Engineer: The target is an HMA domain-containing protein from Pentapetalae: MANVVEVKVGLHCEDCIKKILKAIKKIEDIETYNVDTQLNKVMVTGNVTTEQVIRVLQKIGKNATAWEDAETNK

The starting binder is a nanobody, numbered sequentially along its chain: QLQLVESGGGLVQAGGSMRLSCAASGFNFDYETGWHRQAPGKQRELVAKIDGGDTDYDDSVKGRFTISRDNTKNTVYLQMNSLKVEDTAVYYCAADAFTAGQLSLYWGQGTQVTVSS

A model of the two together, with the target as the first chain:
């Protein structure tokens, strides 16, 4: 079952982008991905959950939140 | 305009050699690039990848295939030696590329490699 996962995460430098991409690629069963530096948004499609994506990013020191949760109450 | 164009495929006898090329237009090979293949009735599988100076290969091709990059020609190569009938597939080049504020995976249209016994 393929899911679309979107998270907000800081994308301020090329080094950050490369680290984030490497971490995401360690997740098995990924179909597609996109990193949008204007929106600070990472999208991953595949047999993947939002929790998995947030956890792999936390392991490299990147705090990520689910995209929909990041915009309200701020 | 971003393009990946594969070339070099064709018919070759088992035991033979072939070199595939993947030329990029509109971007540079600054991120990971890889070769994938899809045999009839099978899922597409990663064959080899290169990122900077680091390379990695599927176990089925180790020692026979070599991926390399020539930044002066903006081209990535797959040298295939000791070809087997089982290597018959459409070979696709794939590259991560950054453009217009986004990093995405781009694919070429594929080149057929047929290995005859």
């Amino acid at each position: 079952m393929a899911n679309v996962v979107e998270v907000k995460v800081g994308l301020h430098c090329e080094d950050c982008i490369k680290k984030i991409l490497k971490a995401i690629k360690k997740i098995e069963d990924i179909e597609t991905y996109n990193v949008d530096t204007q929106l600070n948004k990472v999208m991953v499609t595949g047999n993947v959950t939002t929790e998995q994506v947030i956890r792999v990013l936390q392991k490299i020191g990147k705090n990520a939140t689910a995209w929909e949760d990041a915009e309200t109450n701020k | 305009q971003l393009q990946l164009v594969e070339s070099g495929g064709g018919l070759v006898q088992a035991g033979g050699s072939m070199r595939l090329s993947c030329a990029a237009s509109g971007f540079n090979f600054d991120y990971e690039t890889g070769w994938h293949r899809q045999a009839p009735g099978k899922q597409r599988e990663l064959v080899a990848k290169i990122d900077g100076g680091d390379t990695d290969y599927d176990d089925s091709v180790k020692g026979r295939f070599t991926i390399s990059r020539d930044n002066t020609k903006n081209t990535v190569y797959l040298q295939m030696n000791s070809l087997k009938v089982e290597d018959t597939a459409v070979y696709y080049c794939a590259a991560d590329a950054f453009t217009a504020g986004q990093l995405s995976l781009y694919w070429g249209q594929g080149t057929q490699v047929t290995v005859s016994s």

Analyst: Every structure and binding change here comes from a computed model of the interface, not from measurement.

Engineer: Take binder mutations E32Y in CDR1, D51E in CDR2, and Q102K and S104L in CDR3. E32 salt-bridges target K25, D51 grazes target K22, Q102 hydrogen-bonds target N34 and D36, and S104 also bonds N34. How does predicted affinity change?

Analyst: Predicted affinity falls sharply. The binder has no reliable placement, so lost polar contacts are only a possible cause.

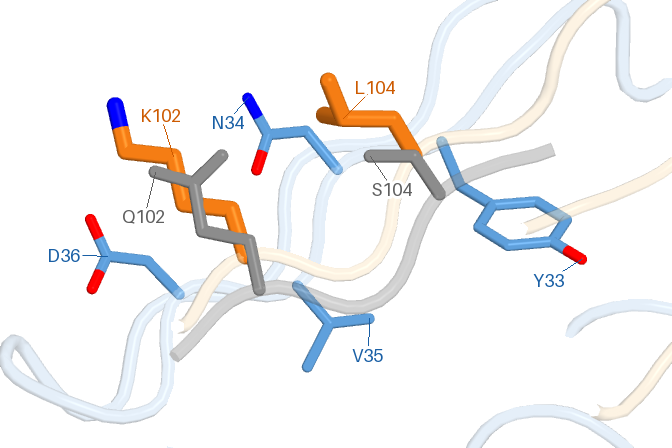
Q102K and S104L near target Y33 through D36, with old side chains gray, new ones orange and target residues blue. Dashes in these pictures mark polar contacts in a single prediction; the text follows the consensus of the predictions, so the two can differ.

Engineer: In CDR3, L105 rests against target Y33. Is the L105P variant stronger or weaker than the start?

Analyst: Much stronger in the prediction, and it becomes the running best. P105 still meets Y33. Binder D30 gains a backbone hydrogen bond to target K18, and Q102 settles against target N34 as S104 loses its bond there. Proline's restricted backbone may favor the bound loop shape.

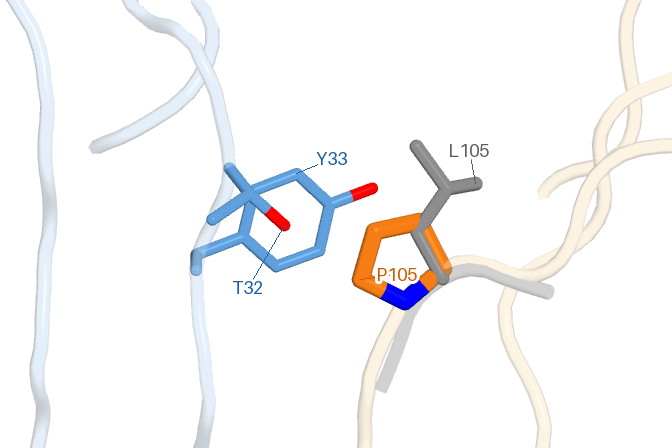
L105P beside target T32 and Y33.

Engineer: T99 in CDR3 makes no consistent target contact. True or false: T99V weakens binding.

Analyst: False; predicted binding barely shifts, and the mutation is not kept. Binder Y31 gains a hydrogen bond to target E14, but valine, like threonine, finds no steady partner.

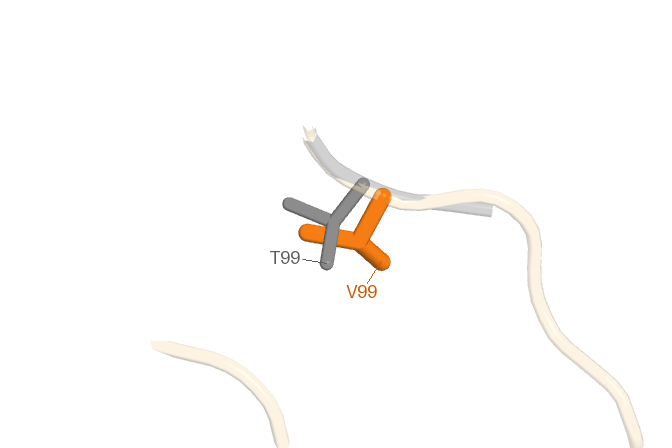
T99V, with no target residue close enough to draw.

Engineer: Y31 in CDR1 lies against target E14 and K18, and P105 against target Y33. Rate Y31W with P105I as positive, negative or null for affinity.

Analyst: Strongly negative, by prediction. W31 additionally reaches target I17 and L21, and I105 keeps Y33, but the contact changes that came with proline reverse. Losing its rigidity may outweigh the extra packing.

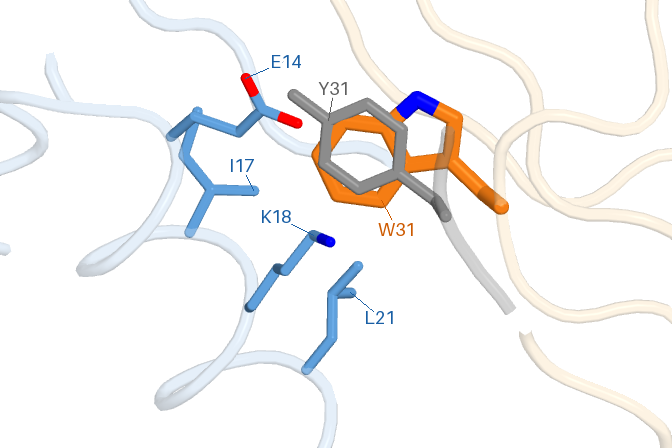
Y31W among target E14, I17, K18 and L21.

Engineer: Evaluate D30A, D54N, D96Y and G101A together. D30 in CDR1 bonds target K18, and D54 in CDR2 skims target K22. In CDR3, D96 salt-bridges target K25 and both bonds and presses against target Y33, while G101 pairs backbones with target T37.

Analyst: Predicted affinity decreases greatly, and no dependable complex emerges. Removing the charge opposite K25 is one plausible cause.

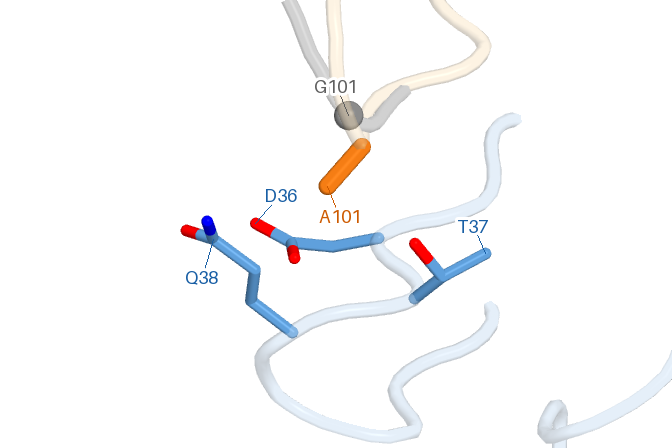
G101A near target D36, T37 and Q38.

Engineer: What happens with D30Q, D96Q, S104L and P105W? D30 bonds target K18, D96 holds target K25 and Y33, S104 brushes target Y33 and N34, and P105 rests on Y33.

Analyst: Predicted affinity falls steeply. Q96 keeps Y33 but loses the salt bridge, Q30 bonds target E14 instead, and L104 and W105 make no lasting contact. Binder D51 picks up K25, apparently without compensating for the loosened CDR3.

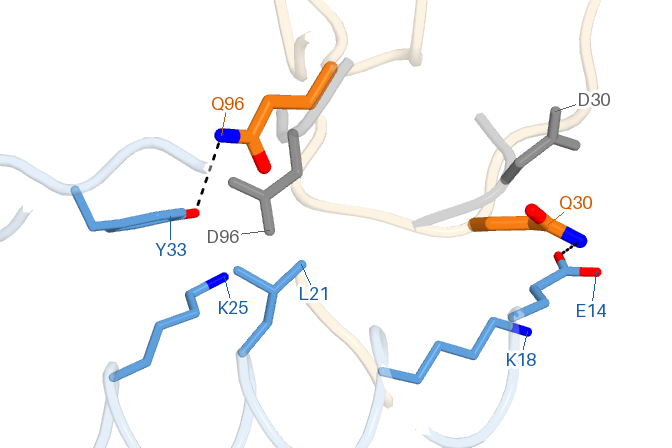
D96Q and D30Q with target E14, K18, K25 and Y33.

Engineer: Consider Y31R, Q102S, L103F and P105V. Y31 touches target E14 and K18, Q102 target N34 and D36, and P105 target Y33. L103 in CDR3 contacts target L21 and pairs backbones with target V35. Stronger or weaker than the running best?

Analyst: Far weaker, as modelled. R31 salt-bridges E14, F103 adds target I17 and T37, and V105 pairs backbones with Y33. However, S102 scarcely reaches the target strand, and binder D30 and F98 lose K18 and T37 respectively. Those losses, or the missing proline, may outweigh the gains.

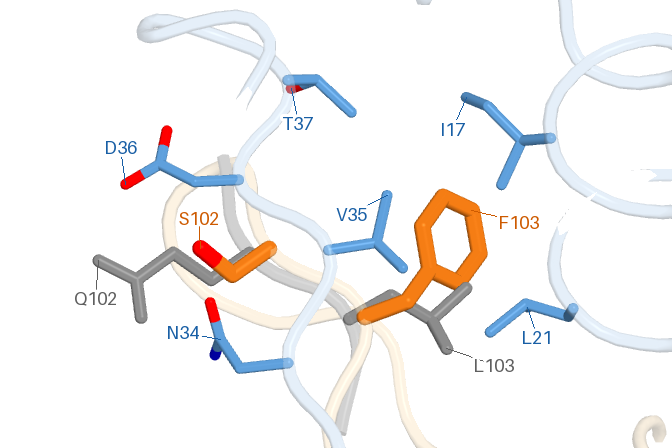
L103F and Q102S with target I17, L21 and N34 through T37.

Engineer: True or false: D96Q alone, replacing the partner of target K25 and Y33, weakens binding.

Analyst: True, predicted binding becomes much weaker, with no trustworthy docking arrangement. Glutamine can hydrogen-bond but is longer and uncharged, which suggests that aspartate's salt bridge anchors the interface.

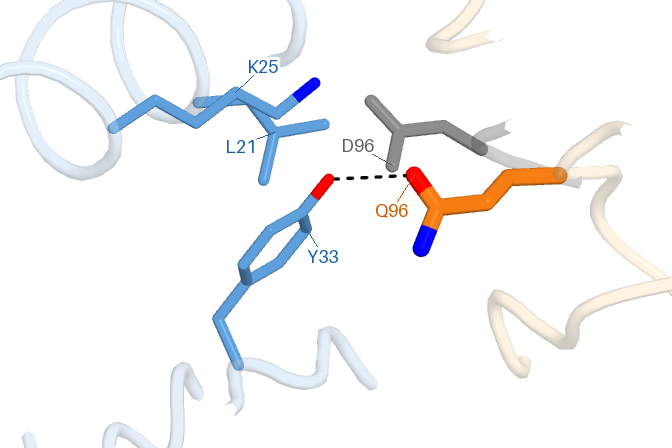
D96Q near target L21, K25 and Y33.

Engineer: Rate Y31L, D51E, G101H and L103I. Y31 touches target E14 and K18, D51 grazes K18, G101 bonds target T37, and L103 meets target L21 and V35.

Analyst: Positive for predicted affinity, so all four enter the running best. L31 keeps only K18, which E51 now leans on. The backbone bonds at 101 and 103 persist, while H101 bonds and touches target Q38, and I103 adds packing against target I17 and V35. Fuller coverage of helix and strand may help, though no mutation is isolated.

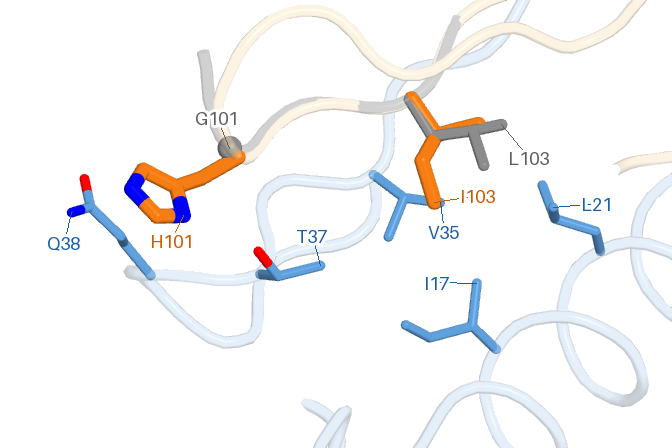
L103I and G101H with target I17, L21, V35, T37 and Q38.

Engineer: Evaluate D30E, H101S, I103N and P105I. D30 now only skims target K18, H101 holds target T37 and Q38, I103 sits among target I17, L21 and V35, and P105 meets target Y33.

Analyst: Computed affinity decreases sharply, and the binder's position becomes uncertain. Polar asparagine probably suits that hydrophobic patch poorly, but the other mutations may contribute.

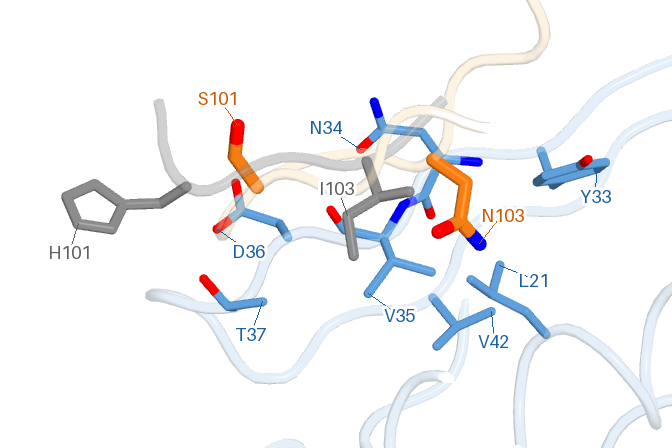
I103N and H101S, overlaid on the running best's pose, near target L21, V35 and T37.

Engineer: Describe the effect of D96Q, H101D, Q102N and P105W. The old residues contact, in order, target K25 and Y33, T37 and Q38, N34 and D36, and Y33.

Analyst: Predicted affinity falls a long way, leaving no credible complex to inspect. D96Q is damaging alone in the earlier variant, so it could suffice here.

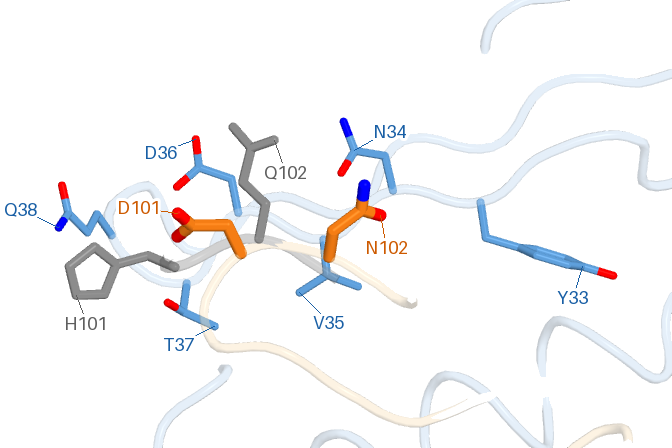
H101D and Q102N along target Y33 through Q38.

Engineer: D96 holds target K25 and Y33, and I103 touches target I17, L21 and V35. Does D96P with I103L give a stronger or weaker binder?

Analyst: A much weaker one is predicted. P96 touches only L21, and L103 keeps L21 and the V35 backbone bond but packs less widely. Since earlier designs accommodate leucine, the lost aspartate is the likelier cause.

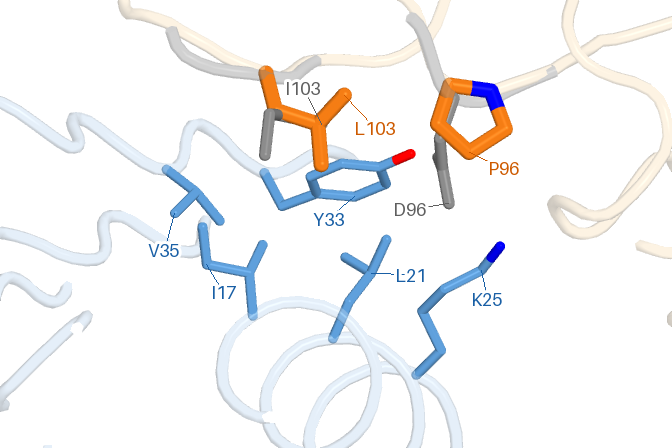
I103L and D96P with target I17, L21, K25, Y33 and V35.

Engineer: H101 bonds target T37 and Q38, while S104 brushes target Y33 and N34. True or false: H101F with S104G weakens binding.

Analyst: True, it is predicted to be weaker. F101 retains the T37 bonds and lies against Q38, but its ring cannot hydrogen-bond there. G104 just grazes Y33 and may make the loop too flexible.

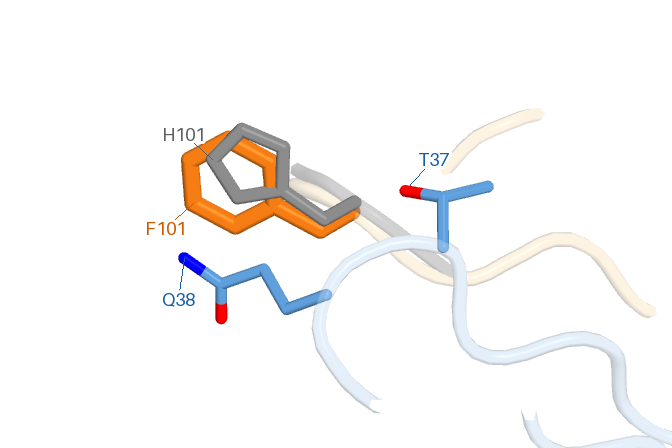
H101F beside target T37 and Q38.

Engineer: A100 in CDR3 has no stable target contact. Rate A100R.

Analyst: Most likely null for predicted affinity, so alanine stays. Arginine finds no partner either and presumably faces solvent.

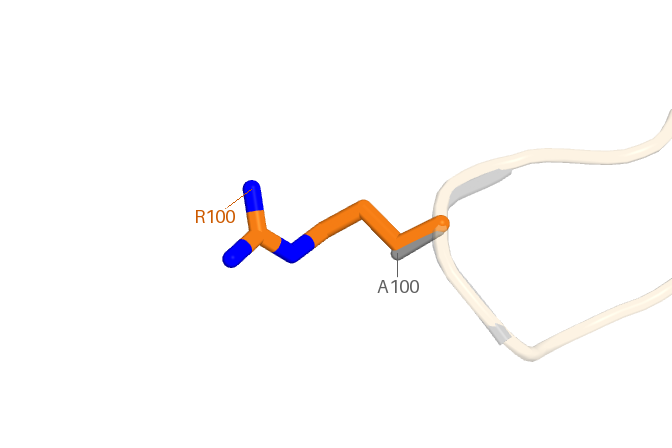
A100R, with no target residue within drawing range.

Engineer: Evaluate L31T, E32L, E51Y and D96L. L31 and E51 lean on target K18, E32 and D96 salt-bridge target K25, and D96 also holds target Y33.

Analyst: Expected affinity decreases heavily, with no convincing bound arrangement. Stripping both acidic partners from K25 is a likely reason.

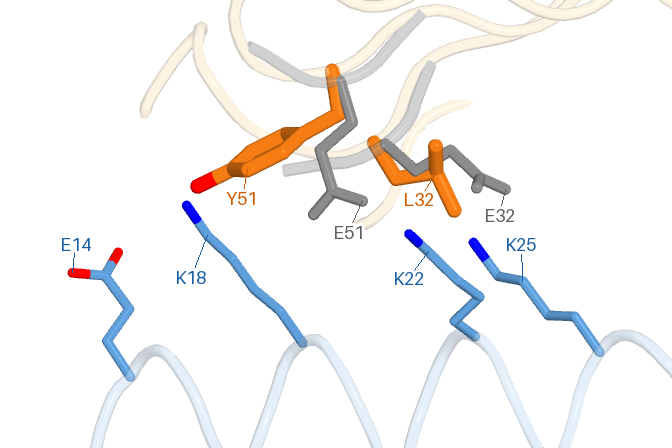
E51Y and E32L, overlaid on the running best's pose, near target E14, K18, K22 and K25.

Engineer: E51 rests against target K18, and T99 has no steady partner. How does affinity change with E51W and T99V?

Analyst: Predicted affinity rises, and both are kept. W51 spreads across target K18, L21 and K22, and binder D54 salt-bridges K18 as L31 leaves it. Given T99V's earlier neutrality, tryptophan is the likelier contributor, perhaps by covering the leucine and the lysines' nonpolar stems.

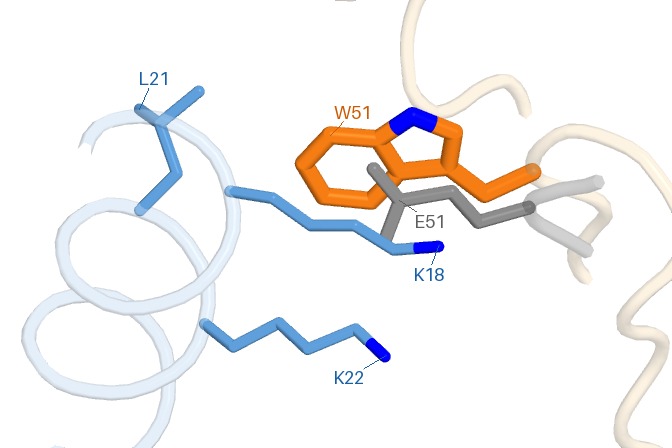
E51W against target K18, L21 and K22.

Engineer: Which design is best overall?

Analyst: That variant, carrying Y31L, D51W, T99V, G101H, L103I and L105P, is predicted to bind far better than the start: QLQLVESGGGLVQAGGSMRLSCAASGFNFDLETGWHRQAPGKQRELVAKIWGGDTDYDDSVKGRFTISRDNTKNTVYLQMNSLKVEDTAVYYCAADAFVAHQISPYWGQGTQVTVSS

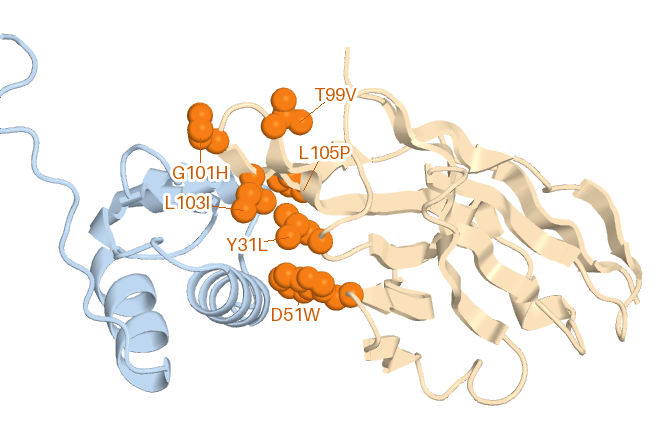
The final complex, with the target pale blue, the binder pale orange and side chains that differ from the start as orange spheres.

Engineer: What does this target want from a binder?

Analyst: The predictions favor acidic side chains facing target K25, especially binder D96, alongside E32. They also favor a CDR3 that pairs backbones with target V35 and T37, with proline at 105 against target Y33. Single mutations support D96 and P105.

Less directly, the combined variants favor a broad aromatic at binder position 51 against the target helix, isoleucine at 103 in the hydrophobic patch, histidine at 101 beside target Q38, and glutamine at 102 bonding target N34. Positions 99 and 100 seem to matter little. The predictions argue against neutralizing D96, replacing P105, making 103 polar, or adding bulk at the expense of these contacts.